Designing a minibinder against a Bacteroidota toxin

The target was a toxin from Bacteroidota, or possibly one domain of it: MTKDIVQSFLDDFKVKMMILDIVFLNNRVKNAQTLALLEIPVSKQKQIIEELAIENYSEGPIEDTNFVGSPLWVFGKSIKGHELYIKISMGLPNRSTICISFHIAEFPINYPLK

The starting minibinder was: NKKKTAKDYEYIFYQMRKNGMTEDAAFLELYEIMKADGTTYKEYKAFYKEFKKKVEAEKKKANQ

Backbone model:
Amino acid sequence: MTKDIVQSFLDDFKVKMMILDIVFLNNRVKNAQTLALLEIPVSKQKQIIEELAIENYSEGPIEDTNFVGSPLWVFGKSIKGHELYIKISMGLPNRSTICISFHIAEFPINYPLK
Amino acid sequence: NKKKTAKDYEYIFYQMRKNGMTEDAAFLELYEIMKADGTTYKEYKAFYKEFKKKVEAEKKKANQ
């Protein structure tokens, strides 16, 4: 995976998120637990996604096993002293972007572009 | 080939709207057009924020 491909994905994702917003699946248990533990409001979640860079890239594109409409991309980022596992997708055409996973990592995250 | 101006892109946006595209779909398609012409993400973001203000202002005038 090259830096240019990941940067292009991030650019496209952030443009789509700016126009059509992002949906966070915060009713998923791990996501809900992370938000409660770290006291992260929804507005901060979007800010964290906006701050993702190629250095945060871990894995993707991967198969859409969550049936959200587009391949899945995995990132990691340290928030309040915890490494977060973040999984996002472009979603369906002309629909919001989606953050499927937003939770404390259970295993160390690899950063191949760092 | 002549480089397009901000007004050229605004014209393209309104042509897409006239042809039935929603506002959001037109902005997304305009991004693809501008990207193909060499516009960076940062440049598009700045353009979008300024042009969106003009679009909202025109809607307000139409309601007077």
């Amino acid at each position: 995976m090259t830096k240019d491909i990941v940067q292009s994905f991030l650019d496209d994702f952030k443009v789509k998120m700016m126009i059509l917003d992002i949906v966070f699946l915060n009713n998923r248990v791990k996501n809900a637990q992370t938000l409660a533990l770290l006291e992260i409001p929804v507005s901060k979640q979007k800010q964290i996604i906006e701050e993702l860079a190629i250095e945060n890239y871990s894995e993707g594109p991967i198969e859409d096993t969550n049936f959200v409409g587009s391949p899945l991309w995995v990132f990691g980022k340290s928030i309040k002293g915890h490494e977060l596992y973040i999984k996002i997708s472009m979603g369906l055409p002309n629909r919001s972007t989606i953050c499927i996973s937003f939770h404390i990592a259970e295993f160390p995250i690899n950063y191949p572009l760092k | 080939n002549k480089k397009k101006t901000a007004k050229d892109y605004e014209y393209i946006f309104y042509q897409m709207r006239k042809n039935g595209m929603t506002e959001d779909a037109a902005f997304l398609e305009l991004y693809e057009i501008m990207k193909a012409d060499g516009t960076t993400y940062k440049e598009y973001k700045a353009f979008y924020k300024e042009f969106k203000k003009k679009v909202e202002a025109e809607k307000k005038k139409a309601n007077q």

Every structure and change in binding described here was predicted by a computational model, and none was measured.

The first candidate was p.Asp24Ser, in the binder's second helix, where the aspartate lay against target Ile19 and Leu20. Its predicted effect was to improve binding. Serine touched only Leu20, and removing a charge beside hydrophobic side chains probably helped. This became the parent, the best design so far and the basis for further replacements.

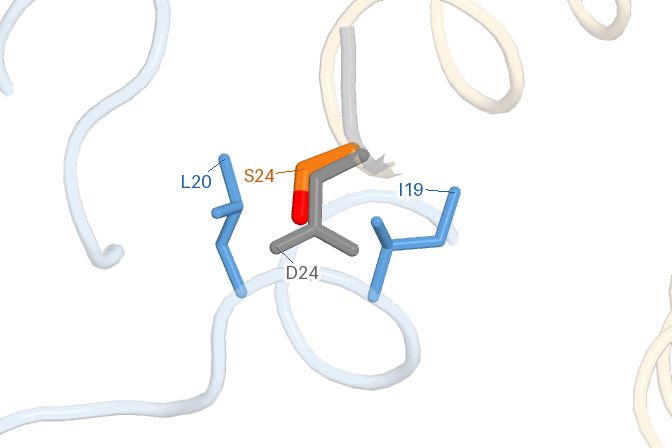
Position 24 (p.Asp24Ser) near target Ile19 and Leu20, with the old side chain gray, the new one orange and target residues blue. Here and below, any dashes link polar atoms that lie close in one sampled model; only those that persist from model to model count as bonds in the text.

Next came p.Ala57Glu, at a third-helix position with no steady target contact. Predicted binding strength held about level. Glutamate also stayed clear of the target, and the parent was kept.

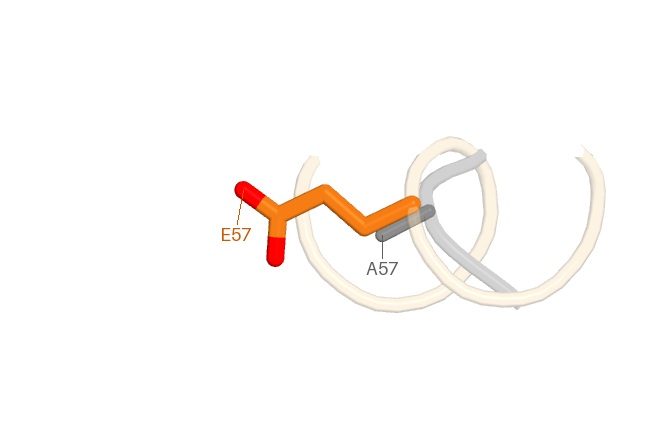
The p.Ala57Glu site, with no target residue near enough to draw.

In p.Tyr31His/p.Lys45Ala, the second-helix tyrosine had hydrogen-bonded to target Asp12 and rested against Asp12 and Val15, while the third-helix lysine had grazed target Met18. Together, the replacements impaired modelled binding. Ala45 settled against Met18, but His31 kept only Val15, and binder Leu28 lost target Leu20. The missing hydrogen bond was a likely cause.

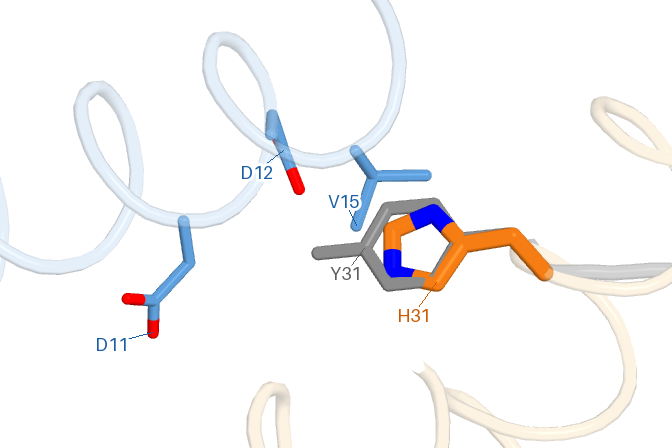
The p.Tyr31His replacement beside target Asp11, Asp12 and Val15.

Candidate p.Phe27Trp/p.Tyr44Asn changed a second-helix ring on target Ile19 and a third-helix ring on target Val15 and Met18. The predicted result was far weaker binding. Trp27 still met Ile19, but Asn44 only brushed Val15, and Leu28 again left Leu20. A small polar residue probably covered this greasy patch poorly, though tryptophan could have contributed.

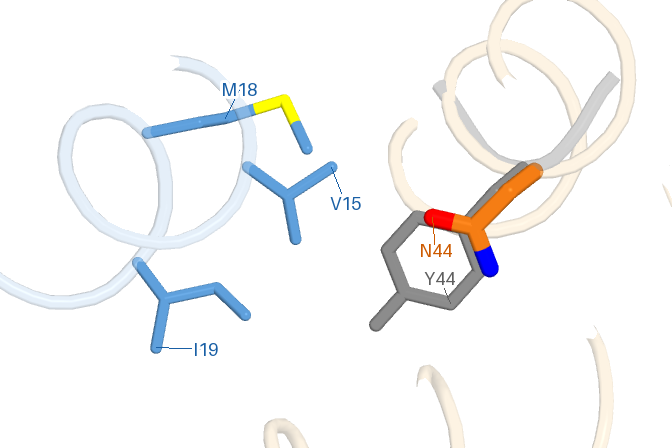
The p.Tyr44Asn replacement with target Val15, Met18 and Ile19.

In p.Ser24Trp/p.Leu28Val/p.Lys45Trp, the serine had touched target Leu20, the second-helix leucine had spanned Lys16, Ile19 and Leu20, and the lysine had skimmed Met18. Computed binding strength fell sharply. The binder sat differently, with Trp24 on target Met18, Val28 on Met18 and Ile19, and Trp45 on Asp12, Val15, Lys16 and Met90. The bulky rings may not have fitted the earlier arrangement.

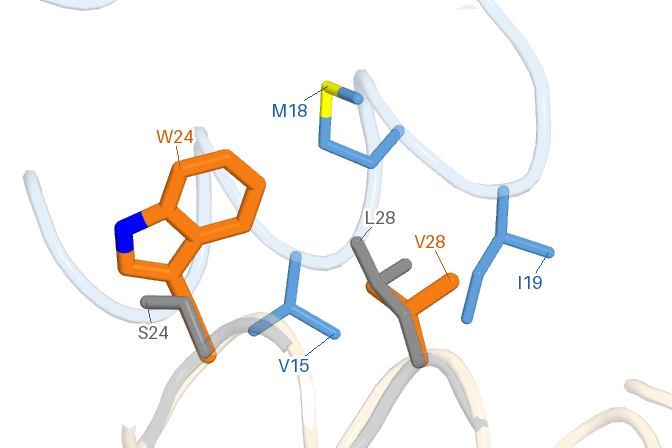
The p.Leu28Val and p.Ser24Trp replacements near target Val15, Met18 and Ile19, with the old binder laid onto the new pose.

Then p.Phe27Asp/p.Tyr41Asn/p.Tyr44Leu replaced the rings on target Ile19, on Asp11, Lys14 and Val15, and on Val15 and Met18, respectively. This severely impaired predicted binding, and the binder could not be placed reliably. Losing so much aromatic surface, while putting a charge where Ile19 had been covered, plausibly explained it.

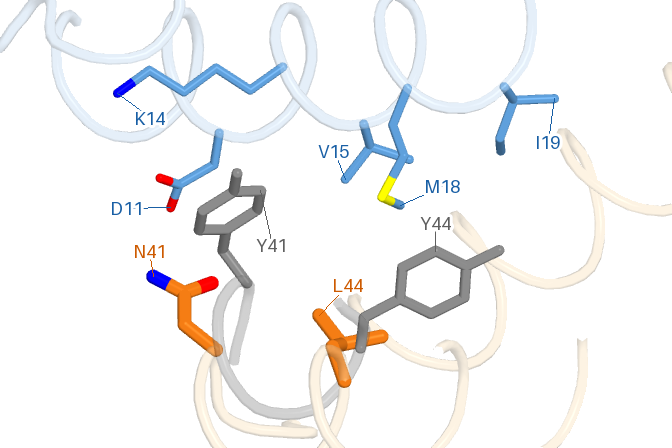
The p.Tyr41Asn and p.Tyr44Leu replacements laid onto the parent's pose, beside target Asp11, Lys14, Val15, Met18 and Ile19.

In p.Ala25Met/p.Tyr31Phe, the second-helix alanine had just reached target loop residue Asn94, and the tyrosine had bonded to Asp12. The expected effect was a large reduction in binding. Met25 leaned on Asn94, while Phe31 held Val15 but lost Asp12. That pointed to the tyrosine hydroxyl, although methionine's part was not separated.

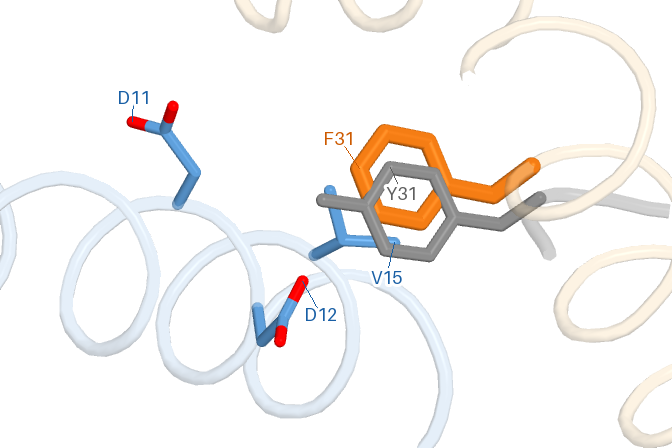
The p.Tyr31Phe replacement with target Asp11, Asp12 and Val15.

Candidate p.Tyr44Val/p.Tyr48Trp altered neighboring third-helix rings, the first on target Val15 and Met18, the second on Met18 and Ile19. Modelled binding strength dropped steeply. Val44 scarcely reached Val15, Trp48 scarcely reached Met18, and Leu28 lost Leu20. Both replacements were hydrophobic, so shape apparently mattered too.

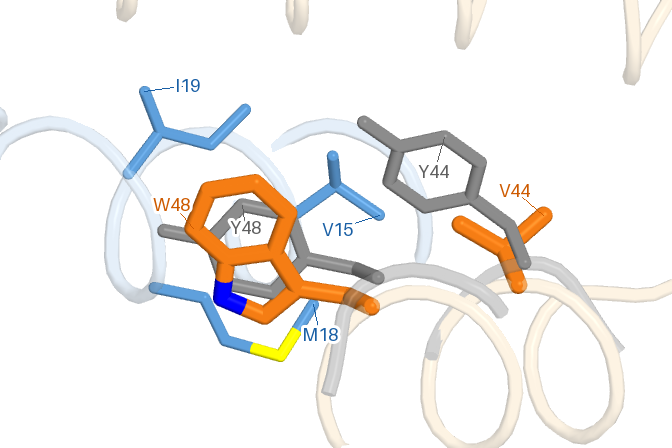
The p.Tyr48Trp and p.Tyr44Val replacements near target Val15, Met18 and Ile19.

Next, p.Tyr31His appeared alone, replacing the hydrogen-bonding partner of target Asp12. It greatly impaired predicted binding. Histidine again touched only Val15, probably being too short to reach Asp12 as tyrosine had. This replacement was therefore costly by itself, and p.Lys45Ala may have softened the earlier loss.

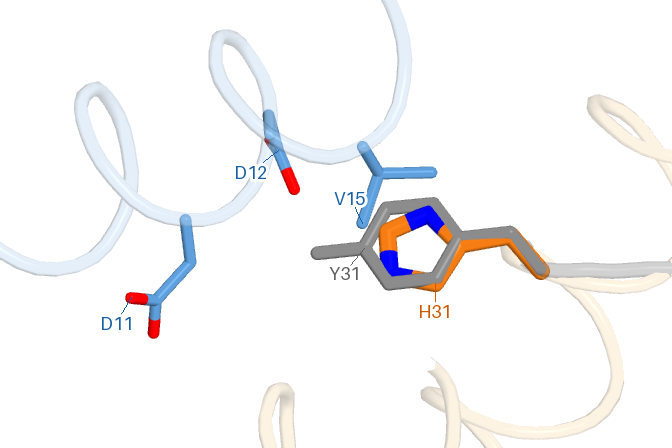
The p.Tyr31His replacement on its own, beside target Asp11, Asp12 and Val15.

In p.Phe27Leu/p.Lys45Val, the phenylalanine had covered target Ile19 and the lysine had lightly touched Met18. The pair did essentially nothing to computed binding. Leu27 kept Ile19 and Val45 rested on Met18, suggesting that aliphatic side chains could serve at both sites, unless their effects cancelled. The parent remained p.Asp24Ser.

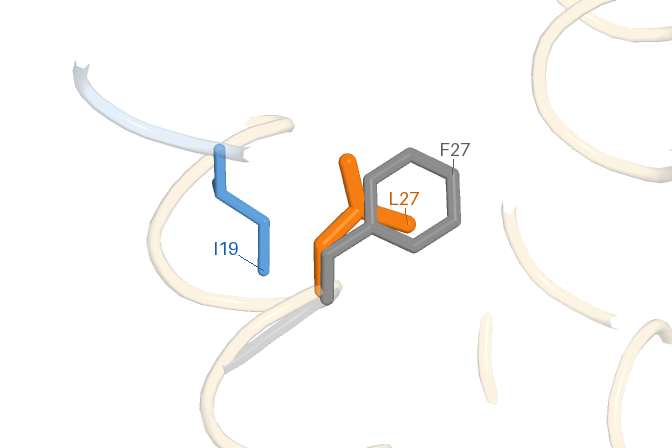
The p.Phe27Leu replacement next to target Ile19.

Candidate p.Lys49Leu/p.Lys61Ala replaced third-helix lysines that had no steady target contact. Predicted binding strength grew. Leu49 brushed target Met18, while Ala61 stayed away. Leucine may have extended the hydrophobic face, but so light a contact hardly explained the gain. Both replacements entered the parent.

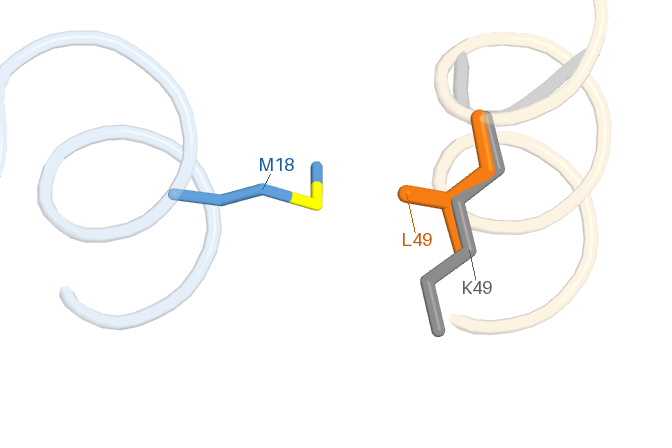
The p.Lys49Leu replacement near target Met18.

In p.Asp8Glu/p.Tyr44Phe/p.Glu50Ala, the acidic residues in the first and third helices had been off the interface, and the tyrosine had covered target Val15 and Met18. The combination improved modelled binding. Phe44 kept those partners, and Glu8 and Ala50 found none. A ring without a hydroxyl may have suited the nonpolar patch, but no replacement could be credited individually. All three were carried forward.

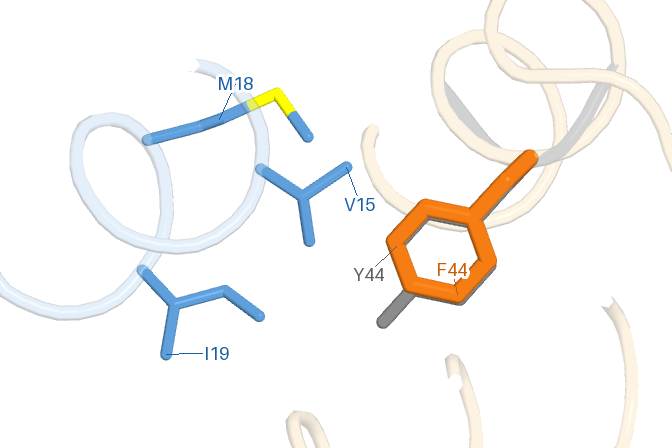
The p.Tyr44Phe replacement with target Val15, Met18 and Ile19.

Then p.Phe44Ala removed that ring from target Val15 and Met18. Its predicted effect was to reduce binding greatly. Alanine made no steady contact, and binder Leu49 closing onto Met18 did not compensate. This single replacement supported the idea that the patch needed a large side chain.

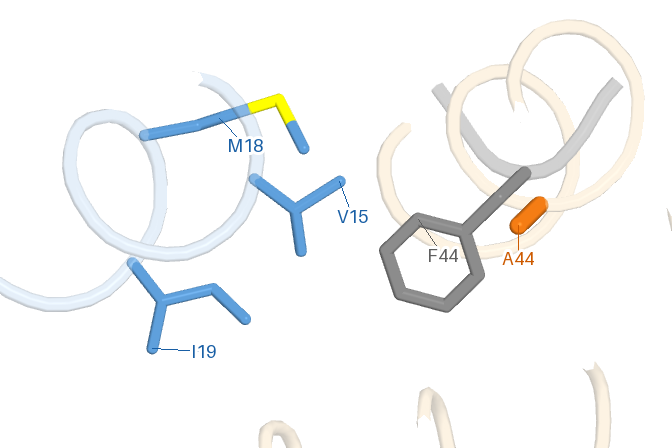
The p.Phe44Ala replacement beside target Val15, Met18 and Ile19.

In p.Ser24Met/p.Tyr31Met/p.Tyr41Ser, the old residues had met target Leu20, then Asp12 and Val15, then Asp11, Lys14 and Val15. Expected binding strength shrank drastically, and no dependable binding arrangement emerged. Losing both tyrosines around Val15, along with the hydroxyl that bonded to Asp12, was the likeliest reason.

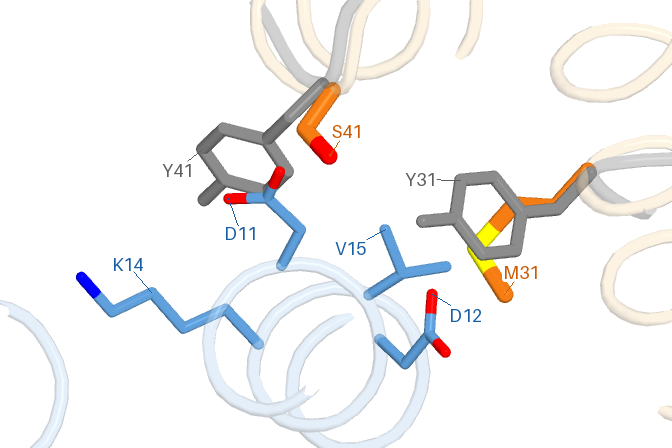
The p.Tyr41Ser and p.Tyr31Met replacements laid onto the parent's pose, near target Asp11, Asp12, Lys14 and Val15.

Candidate p.Ala25Tyr/p.Phe27Met/p.Tyr48Pro changed residues that had, respectively, grazed target Asn94, covered Ile19, and lain across Met18 and Ile19. It badly impaired predicted binding. Tyr25 rested on Asn94 and Met27 kept Ile19, but Pro48 lost steady contact. Proline was the main suspect, since it removed a ring and tends to disrupt helices.

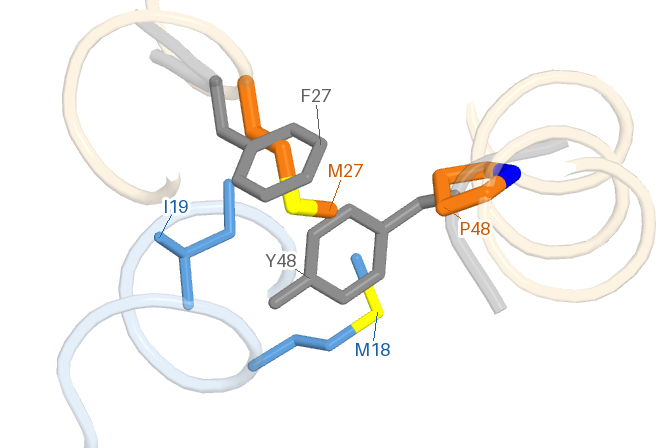
The p.Tyr48Pro and p.Phe27Met replacements near target Met18 and Ile19.

In p.Tyr31Asn/p.Tyr48Leu, the first tyrosine had engaged target Asp12 and Val15, and the second Met18 and Ile19. The computed effect was much weaker binding. Asn31 retained only Val15, while Leu48 kept both partners. Binder Leu49 moved against Met18 and binder Lys52 hydrogen-bonded to its backbone, but Phe44 lost it. The new contacts probably could not offset the lost grip on Asp12.

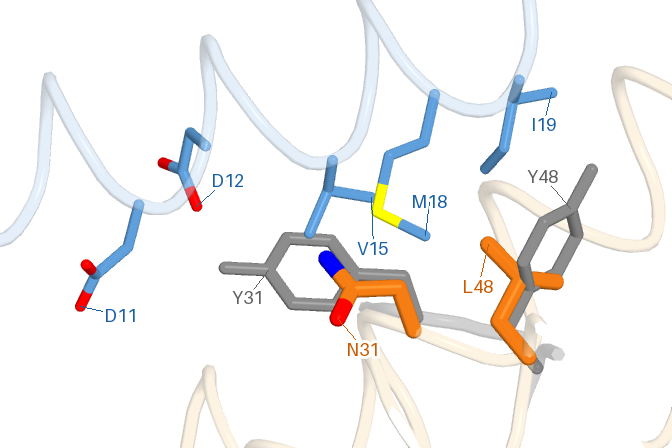
The p.Tyr31Asn and p.Tyr48Leu replacements with target Asp11, Asp12, Val15, Met18 and Ile19.

The best design overall was p.Asp8Glu/p.Asp24Ser/p.Tyr44Phe/p.Lys49Leu/p.Glu50Ala/p.Lys61Ala, with a confidently modelled interface and far better predicted binding than the start: NKKKTAKEYEYIFYQMRKNGMTESAAFLELYEIMKADGTTYKEFKAFYLAFKKKVEAEKKAANQ

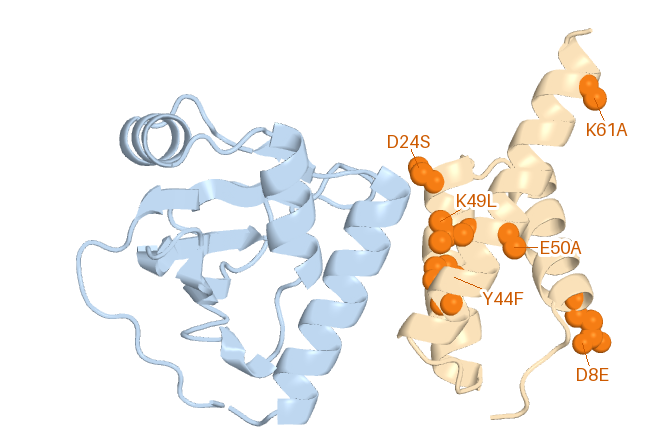
The final complex, with the target pale blue, the binder pale orange and side chains differing from the start as orange spheres.

The predictions favored a binder whose second and third helices covered the target's helical patch of Val15, Met18, Ile19 and Leu20. They favored tyrosine at binder position 31, hydrogen-bonded to target Asp12, which also formed a salt bridge with binder Lys35. Binder Glu32 remained close to that like charge and was never varied. Position 44 called for a phenylalanine or tyrosine ring over Val15 and Met18. Tyr41, Tyr48 and Leu28 looked worth keeping, although each was replaced only in combination. Position 27 appeared to accept phenylalanine or leucine against Ile19, and position 24 preferred small, neutral serine to aspartate. The predictions argued against giving up the hydrogen bond to Asp12 or shrinking position 44 and, less certainly, against proline at 48 or tryptophans crowded into the interface.